Interviewer: What surface does this antibody Fv cover?

Designer: It covers part of a helix and the neighbouring loops on a bacterial HNH domain-containing protein. All structures and outcomes here are computed predictions, and none is a measurement.

Interviewer: The target sequence is: MAFSDEVVRQAWIRAGGKCECKRTTHNHYYGRCNKDLVWENRGREEGRGAWEAHHISSTGGDTLSNCEILCWDCHRQTF

The starting Fv is: VH: QVQLVQSGAEVKKPGSSVKVSCKASGGDFTFQIFHWVRQAPGQGLEWIGRIVALDDVTNYNQKFKGRATITADKSTSTAYMELSSLRSEDTAVYYCARFDFYDSLILEYWGQGTLVTVSS VL: QIQLTQSPSSLSASVGDRVTITCSASSSVYNIYWYQQKPGKAPKAWIYYTDELESGVPSRFSGSGSGTDYTLTISSLQPEDFATYYCQQSYGYIWTFGGGTKVEIK

In silico complex, binder last:
């Protein structure tokens, strides 16, 4: 299951190029993570601006509302 | 290549409003984020606000809340900033700027600036 | 809103000098971005992601820092480097600039 390029682009614009994670169990400053991301670094493990398009719900489909832009650290912690 | 061309200088009286335009060429206007930054004579840069052209979502500096309105017109590829209830301390050069959200989070492209003079 | 304090507000230096400008944030940020501005001109993007030079920026420029404390350094000042430098942060959707550091010829 993979998001379409259009869904990822729209999610990225919504995210403002920043990590969207709001999980209180992660090591964020306050509320939303907001770590700066690099568009070209999608799918890279660890490193500056690394990120992934994450399914919020594993059963929620490949929709914009189920697409969350996460930095590598937050993506890793969500599993 | 990407260009941002702003409207010309304006002289305004206190209490009036000004609307500065920023015509964009190059790139896909819908996927752009436009920022407005001003600089009073001899002073530093001051962020006013931004708009995401795709969905018209705006964010503003608290200092300008209630006075600044930022809009975008996709059909003309033009962003606007309107500032109301002008005061003499609003005299400044107003810049539009944007960044390519695919490449970086820094303002890479700047308009030429629009001088707005507020005097009685 | 996160406030950025640049230090010094101005400095005088000679060609060949090493120059260091600091930018302190009121709370932690992930990165600081730097702009160069010459009189009568729009600012130019200069350093992004704290330490990455924009295209065309000479290698004598460098950036460093983390958390609340960041620096821009010019290893050997050149005549074209006399300008005002601004730091900027974009944590969240509210952007702020530092007050600027004017670098003048001694």
């Amino acid at each position: 299951m993979a998001f379409s390029d259009e869904v990822v682009r729209q999610a990225w614009i919504r995210a403002g190029g920043k990590c969207e994670c709001k999980r209180t169990t992660h090591n964020h400053y306050y509320g939303r993570c907001n770590k700066d991301l690099v568009w070209e670094n999608r799918g890279r493990e660890e490193g500056r601006g690394a990120w992934e398009a994450h399914h919020i719900s594993s059963t929620g489909g490949d929709t914009l509302s189920n697409c969350e832009i996460l930095c590598w650290d937050c993506h890793r912690q969500t599993f | 290549q990407v260009q941002l061309v702003q409207s010309g200088a304006e002289v305004k009286k206190p209490g009036s409003s000004v609307k500065v335009s920023c015509k964009a060429s190059g790139g896909d206007f819908t996927f752009q984020i436009f920022h407005w930054v001003r600089q009073a004579p001899g002073q530093g840069l001051e962020w006013i606000g931004r708009i995401v052209a795709l969905d018209d979502v705006t964010n503003y500096n608290q200092k300008f809340k209630g006075r600044a309105t930022i809009t975008a017109d996709k059909s003309t590829s033009t962003a606007y900033m309107e500032l109301s209830s002008l005061r003499s301390e609003d005299t400044a050069v107003y810049y539009c700027a944007r960044f390519d959200f695919y490449d970086s989070l820094i303002l890479e492209y700047w308009g030429q600036g629009t001088l707005v003079t507020v005097s009685s | 809103q996160i406030q950025l304090t640049q230090s010094p507000s101005s400095l005088s230096a000679s060609v060949g000098d090493r120059v260091t400008i600091t930018c302190s944030a009121s709370s932690s940020v992930y990165n600081i971005y730097w702009y160069q501005q010459k009189p009568g001109k729009a600012p130019k993007a200069w350093i992004y992601y704290t330490d990455e030079l924009e295209s065309g920026v000479p290698s004598r420029f460098s950036g460093s820092g983390s958390g609340t404390d960041y620096t821009l350094t010019i290893s050997s000042l050149q005549p074209e480097d006399f300008a005002t430098y601004y730091c900027q942060q974009s944590y969240g959707y509210i952007w702020t600039f530092g007050g600027g550091t004017k670098v003048e010829i001694k």

How do we tell their residues apart?

Designer: Binder residues carry H: or L: for the heavy or light chain, and target residues have no prefix. Numbering is sequential along each chain, with no antibody scheme. Each step is compared with the template, the best design so far.

Interviewer: The first step is H:F31L + L:D51F. What happens?

Designer: H:F31 rests against I13, and L:D51 forms a salt bridge with R48. The pair is inferior by the score, with no reliable pose. Losing the bridge may matter, but this step cannot separate the mutations.

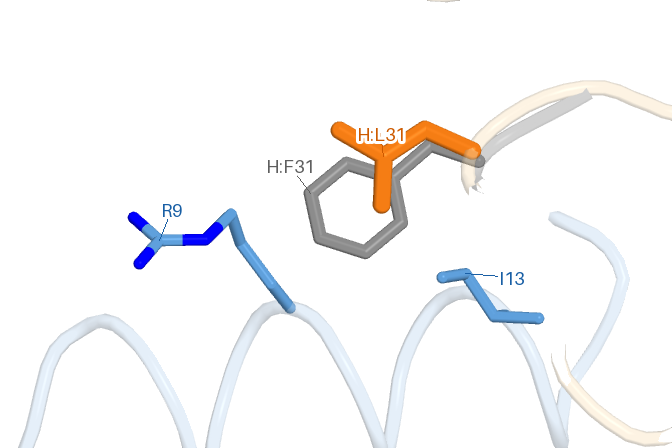
H:F31L is overlaid on the template pose near R9 and I13, with the old side chain gray, the new one orange and target residues blue. Only one of the repeated predictions is pictured each time, with dashes for its possible hydrogen bonds; a bond that most other predictions lack is treated as absent in the text.

Interviewer: And L:Y49W + L:E52K?

Designer: L:Y49 lies against D36, V38 and R48 and hydrogen-bonds to the L37 backbone, while L:E52 pairs with R48. The change is predicted to be damaging, and its placement is uncertain. Tryptophan lacks the hydroxyl, and lysine probably repels R48.

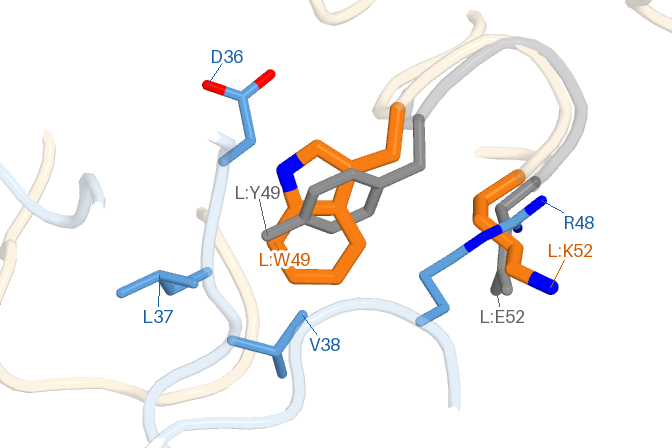
L:Y49W + L:E52K is overlaid on the template pose near D36, L37, V38 and R48.

Interviewer: What about H:F31L + L:V29E?

Designer: H:F31 contacts I13, and L:V29 grazes Y29. The variant is inferior by the score. No dependable pose emerges, though a charge may be poorly accommodated at the valine's place in the loop.

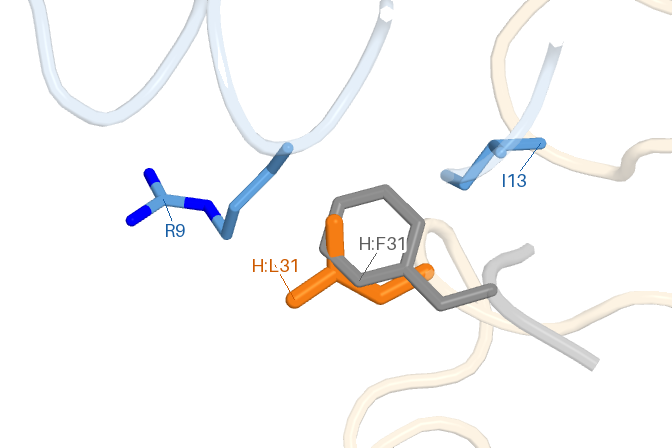
H:F31L is shown with target R9 and I13.

Interviewer: How does L:Y33K + L:Y91H fare?

Designer: L:Y33 hydrogen-bonds to D36, while L:Y91 bonds to the R32 backbone and touches N34. Replacing them is predicted to be damaging, leaving no trustworthy contacts. Lysine could in principle pair with D36, so the shape of one or both tyrosines may matter more than charge.

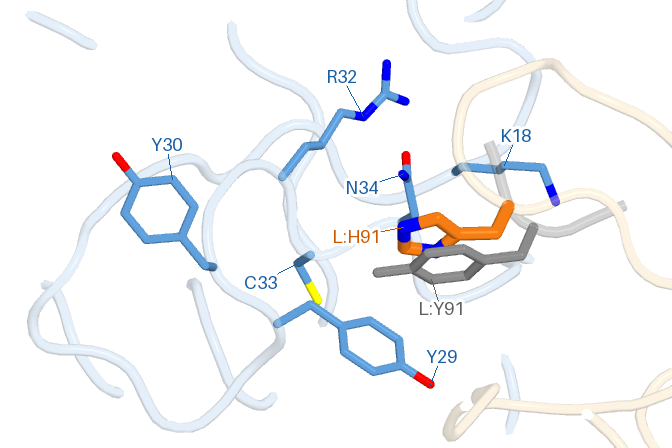
L:Y91H appears among target K18, Y29, Y30, R32, C33 and N34.

Interviewer: And H:L105Y + L:Y30F?

Designer: H:L105 sits against G17 and D36. L:Y30 contacts Y29, N34 and K35 and hydrogen-bonds to the C33 backbone. The result is inferior by the score, with an unsettled pose. The missing hydroxyl or the added bulk at H:105 could be responsible.

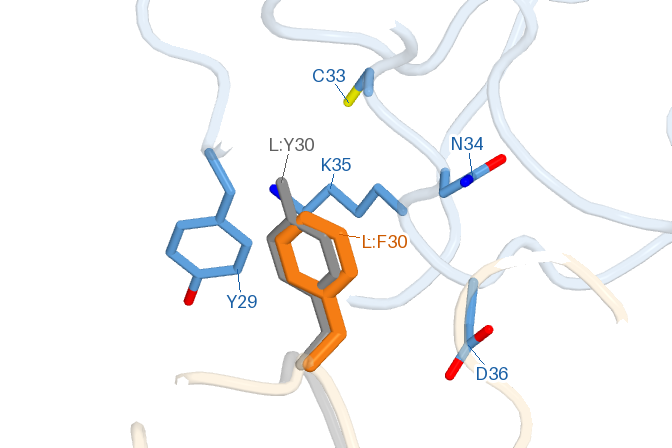
L:Y30F is overlaid on the template pose near Y29, C33, N34, K35 and D36.

Interviewer: What does L:N31H do?

Designer: L:N31 only brushes D36. Histidine is predicted to be damaging, and the complex cannot be modelled with confidence. Its ring may fit poorly where the smaller amide sits.

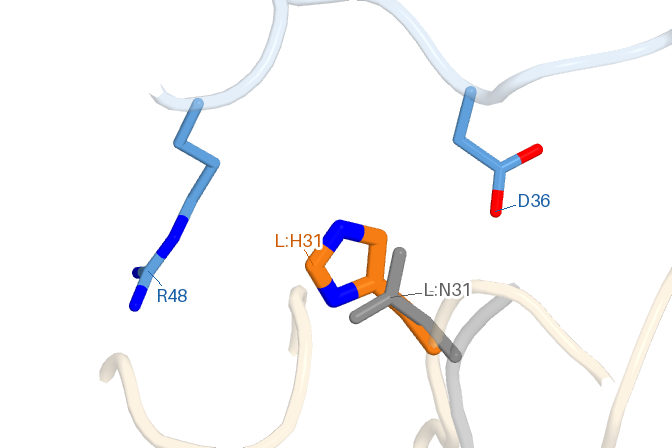
L:N31H is shown with target D36 and R48.

Interviewer: And L:V29I?

Designer: L:V29 has marginal contact with Y29. Isoleucine is inferior by the score and gives no reliable pose. The contacts do not explain why one extra carbon matters.

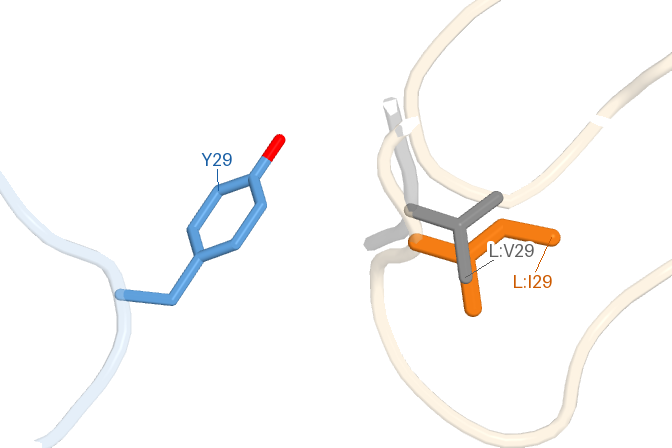
L:V29I is overlaid on the template pose beside target Y29.

Interviewer: What about H:F31L alone?

Designer: H:F31 leans on I13 in the helix. Leucine is superior by the score and enters the template. It lies against Q10, and an unfavorable approach between H:D103 and E40 disappears, so the smaller side chain may let the Fv settle differently. This points to L:D51F and L:V29E as the liabilities in the earlier pairs.

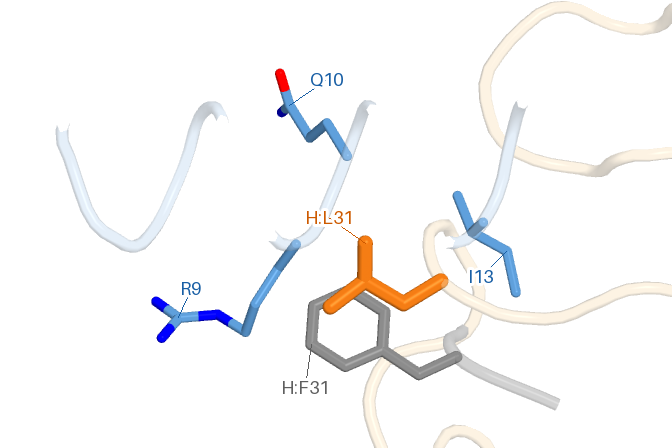
H:F31L is shown with target R9, Q10 and I13.

Interviewer: How does L:Y33R + L:Y49W compare?

Designer: L:Y33 hydrogen-bonds to D36, while L:Y49 contacts D36 and V38 and bonds to the L37 backbone. The pair is predicted to be severely damaging, with no credible placement. Both tyrosine hydroxyls are gone, which may weaken the hold on this loop, though neither mutation is isolated.

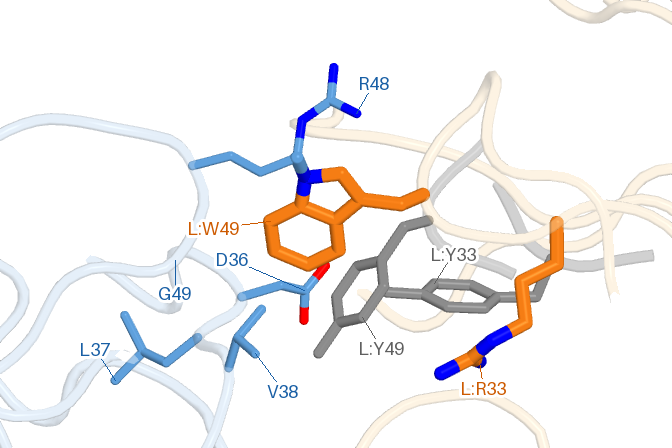
L:Y33R + L:Y49W appears with target D36, L37, V38, R48 and G49.

Interviewer: And H:Y102I + L:Y91M?

Designer: H:Y102 rests on W39. L:Y91 touches target Y30 and N34 and hydrogen-bonds to the R32 and C33 backbones. The variant is inferior by the score. Isoleucine still reaches W39, but methionine merely skims N34, so the lost light-chain contacts are the likelier cause.

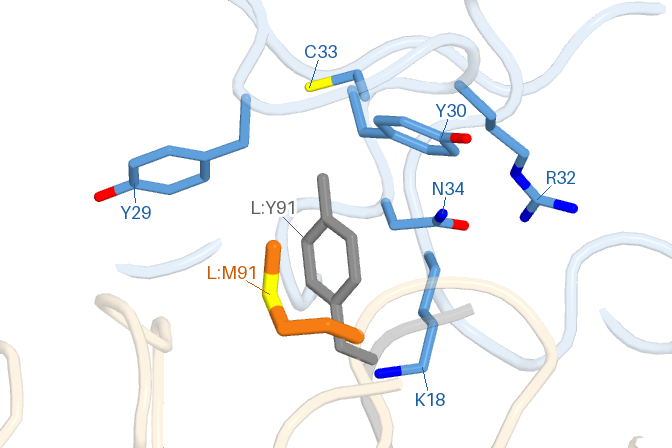
L:Y91M appears among target K18, Y29, Y30, R32, C33 and N34.

Interviewer: What comes of H:Q32L + L:Y93K?

Designer: H:Q32 grazes I13, while L:Y93 lies against R32 and hydrogen-bonds to it. The result is far inferior by the score, and no pose is dependable. Trading an aromatic ring for a positive charge beside arginine is a plausible reason.

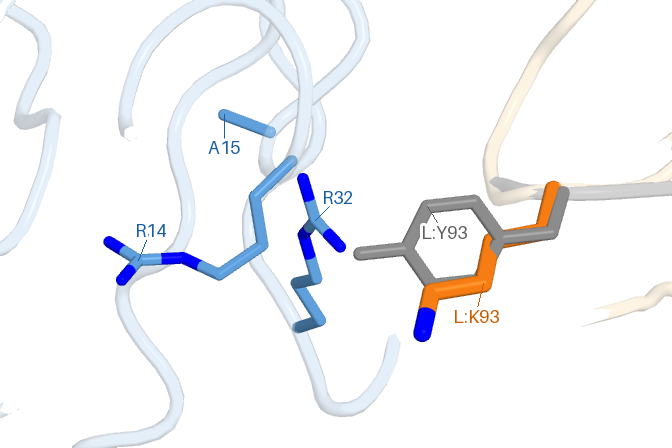
L:Y93K is shown with target R14, A15 and R32.

Interviewer: And H:S104L + L:N31D?

Designer: H:S104 scarcely reaches W12, G16 and G17, and L:N31 now hydrogen-bonds to D36. The pair is predicted to be strongly advantageous and becomes the template. Leucine fits against W12, I13, G16 and G17, while aspartate forms a salt bridge with R48. L:Y49 trades its bond to the L37 backbone for bonds with D36 and R48.

Glycines have no side chain, so they plausibly leave room for leucine to bury surface beside the helix. Either mutation, or both, could supply the gain.

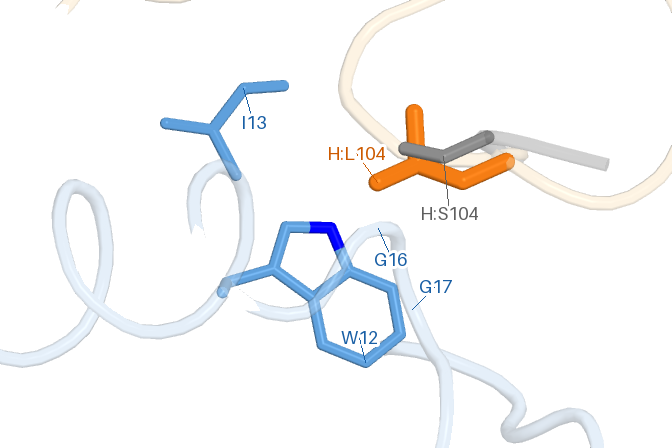
H:S104L is shown with target W12, I13, G16 and G17.

Interviewer: What about H:D56G + L:G92D?

Designer: H:D56 has no persistent target contact, and L:G92 brushes N34. The variant is far inferior by the score. Neither position gains a partner. Elsewhere, packing around I13 rearranges and the bridge from L:D31 to R48 disappears, suggesting an indirect effect through loop shape.

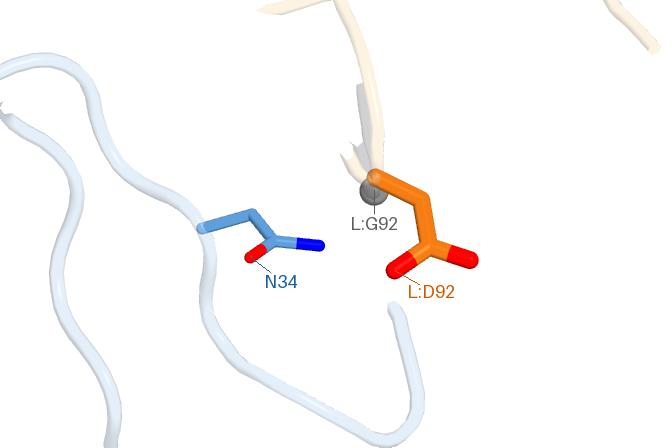
L:G92D is shown beside target N34.

Interviewer: And L:G92D by itself?

Designer: From the same glancing contact with N34, it is predicted to be damaging, though less so than the pair. Aspartate still only skims N34, while H:L54 leaves I13, L:S28 leaves Y29 and L:D31 loses its bridge. It seems to shift the fit in this template, and H:D56G probably adds a cost in the previous step.

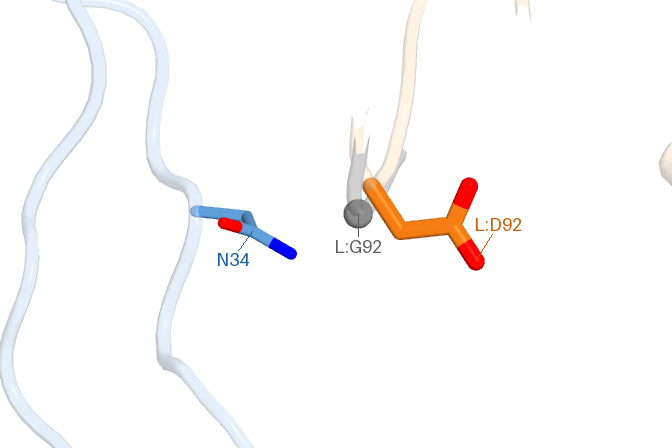
L:G92D appears with target N34.

Interviewer: How about L:Y30L + L:S90E?

Designer: L:Y30 covers Y29, N34 and K35, and L:S90 hydrogen-bonds to K18 through both backbone and side chain. The change is predicted to be severely damaging, with no convincing pose. Glutamate complements lysine in charge but may be too long here, and leucine lacks the tyrosine's broad face.

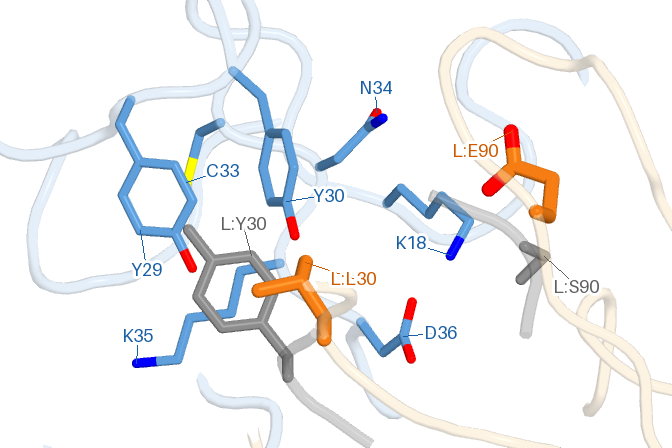
L:Y30L + L:S90E appears with target residues including K18, Y29, N34 and K35.

Interviewer: And H:F99P + L:G92D?

Designer: H:F99 makes no lasting target contact, and L:G92 grazes N34. The pair is superior by the score, so both mutations enter the template. Neither gains a contact. H:L105 reaches K18, L:Y49 shifts from D36 to L37, and L:D31 loses its bridge to R48.

Since L:G92D alone is unfavorable, proline appears to make the difference, perhaps by restraining the third heavy-chain loop. Whether it helps without the aspartate is unknown.

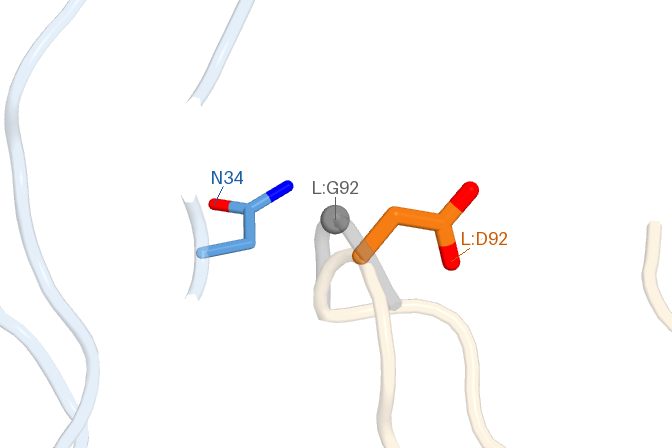
L:G92D is drawn next to target N34.

Interviewer: What does H:Q32V + H:L54T do?

Designer: H:Q32 brushes I13, and H:L54 now rests on Q10. The variant is inferior by the score. Valine has no stable contact, threonine hardly reaches I13, H:V52 leaves I13, and H:Y102 loses a hydrogen bond to R9. The shorter side chains probably cover the helix less well.

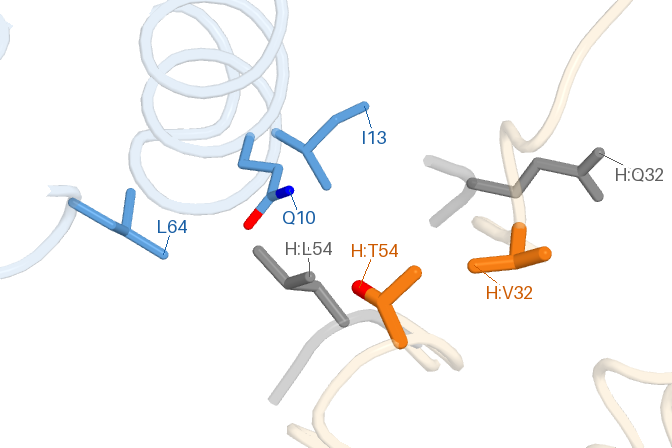
H:Q32V + H:L54T is shown with target Q10, I13 and L64.

Interviewer: And H:V52L + L:D31N?

Designer: H:V52 contacts I13, and L:D31 sits near the like-charged D36. The pair is predicted to be tolerated, about level with the template, which stays. Leucine reaches I13 and R14, and asparagine hydrogen-bonds to D36. However, L:Y49 loses its packing against L37 and L:Y93 lets go of A15, so gains and losses may cancel.

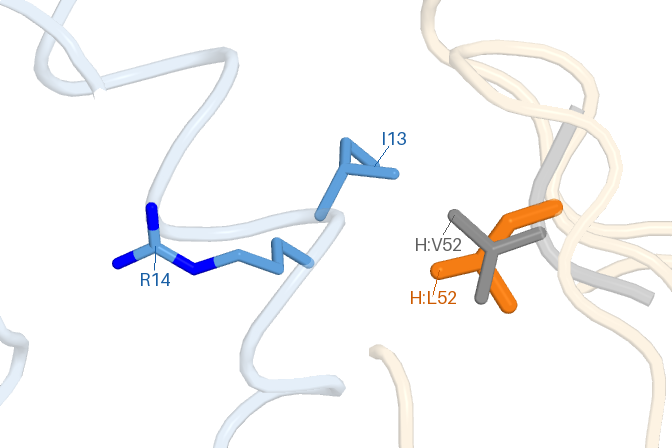
H:V52L is shown with target I13 and R14.

Interviewer: Which design is best overall?

Designer: The one carrying H:F31L + H:F99P + H:S104L + L:N31D + L:G92D. It is far superior to the start by the score, and its interface is predicted with confidence.

Its sequence is: VH: QVQLVQSGAEVKKPGSSVKVSCKASGGDFTLQIFHWVRQAPGQGLEWIGRIVALDDVTNYNQKFKGRATITADKSTSTAYMELSSLRSEDTAVYYCARPDFYDLLILEYWGQGTLVTVSS VL: QIQLTQSPSSLSASVGDRVTITCSASSSVYDIYWYQQKPGKAPKAWIYYTDELESGVPSRFSGSGSGTDYTLTISSLQPEDFATYYCQQSYDYIWTFGGGTKVEIK

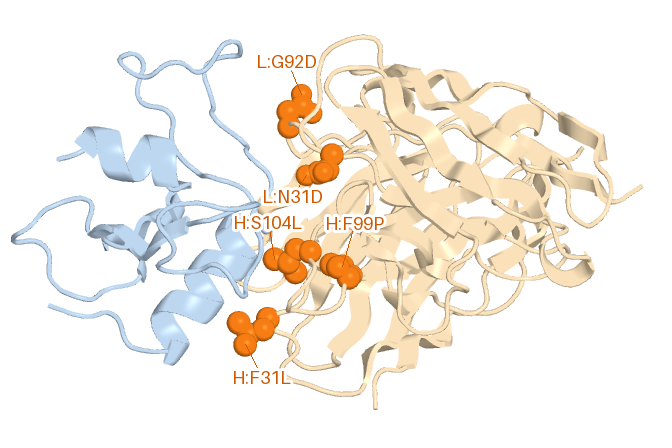
The whole final complex has the target in pale blue, the binder in pale orange and side chains that differ from the start as orange spheres.

Interviewer: What does this target want from a binder?

Designer: The predictions favor hydrophobic cover over the helix: leucine at H:31 and H:54, valine or perhaps leucine at H:52, and leucine at H:104 against W12, I13 and the adjacent glycines. Aromatic H:F101 and H:Y102 reach W39, H:L105 meets K18 and D36, and proline at H:99 may support that loop.

Along the target loops, they favor tyrosines at L:30, L:33, L:49, L:91 and L:93, which offer both flat surfaces and hydrogen bonds. A small serine at L:90 suits K18, and acidic L:D51 and L:E52 suit R48. Aspartate or asparagine seems acceptable at L:31, whereas L:D92 shows no benefit by itself.

They disfavor histidine at L:31 and larger side chains at L:29. On the less certain evidence of paired mutations, they also argue against replacing those tyrosines, shortening H:L54, putting glycine at H:56, or placing positive charges beside R32 and R48.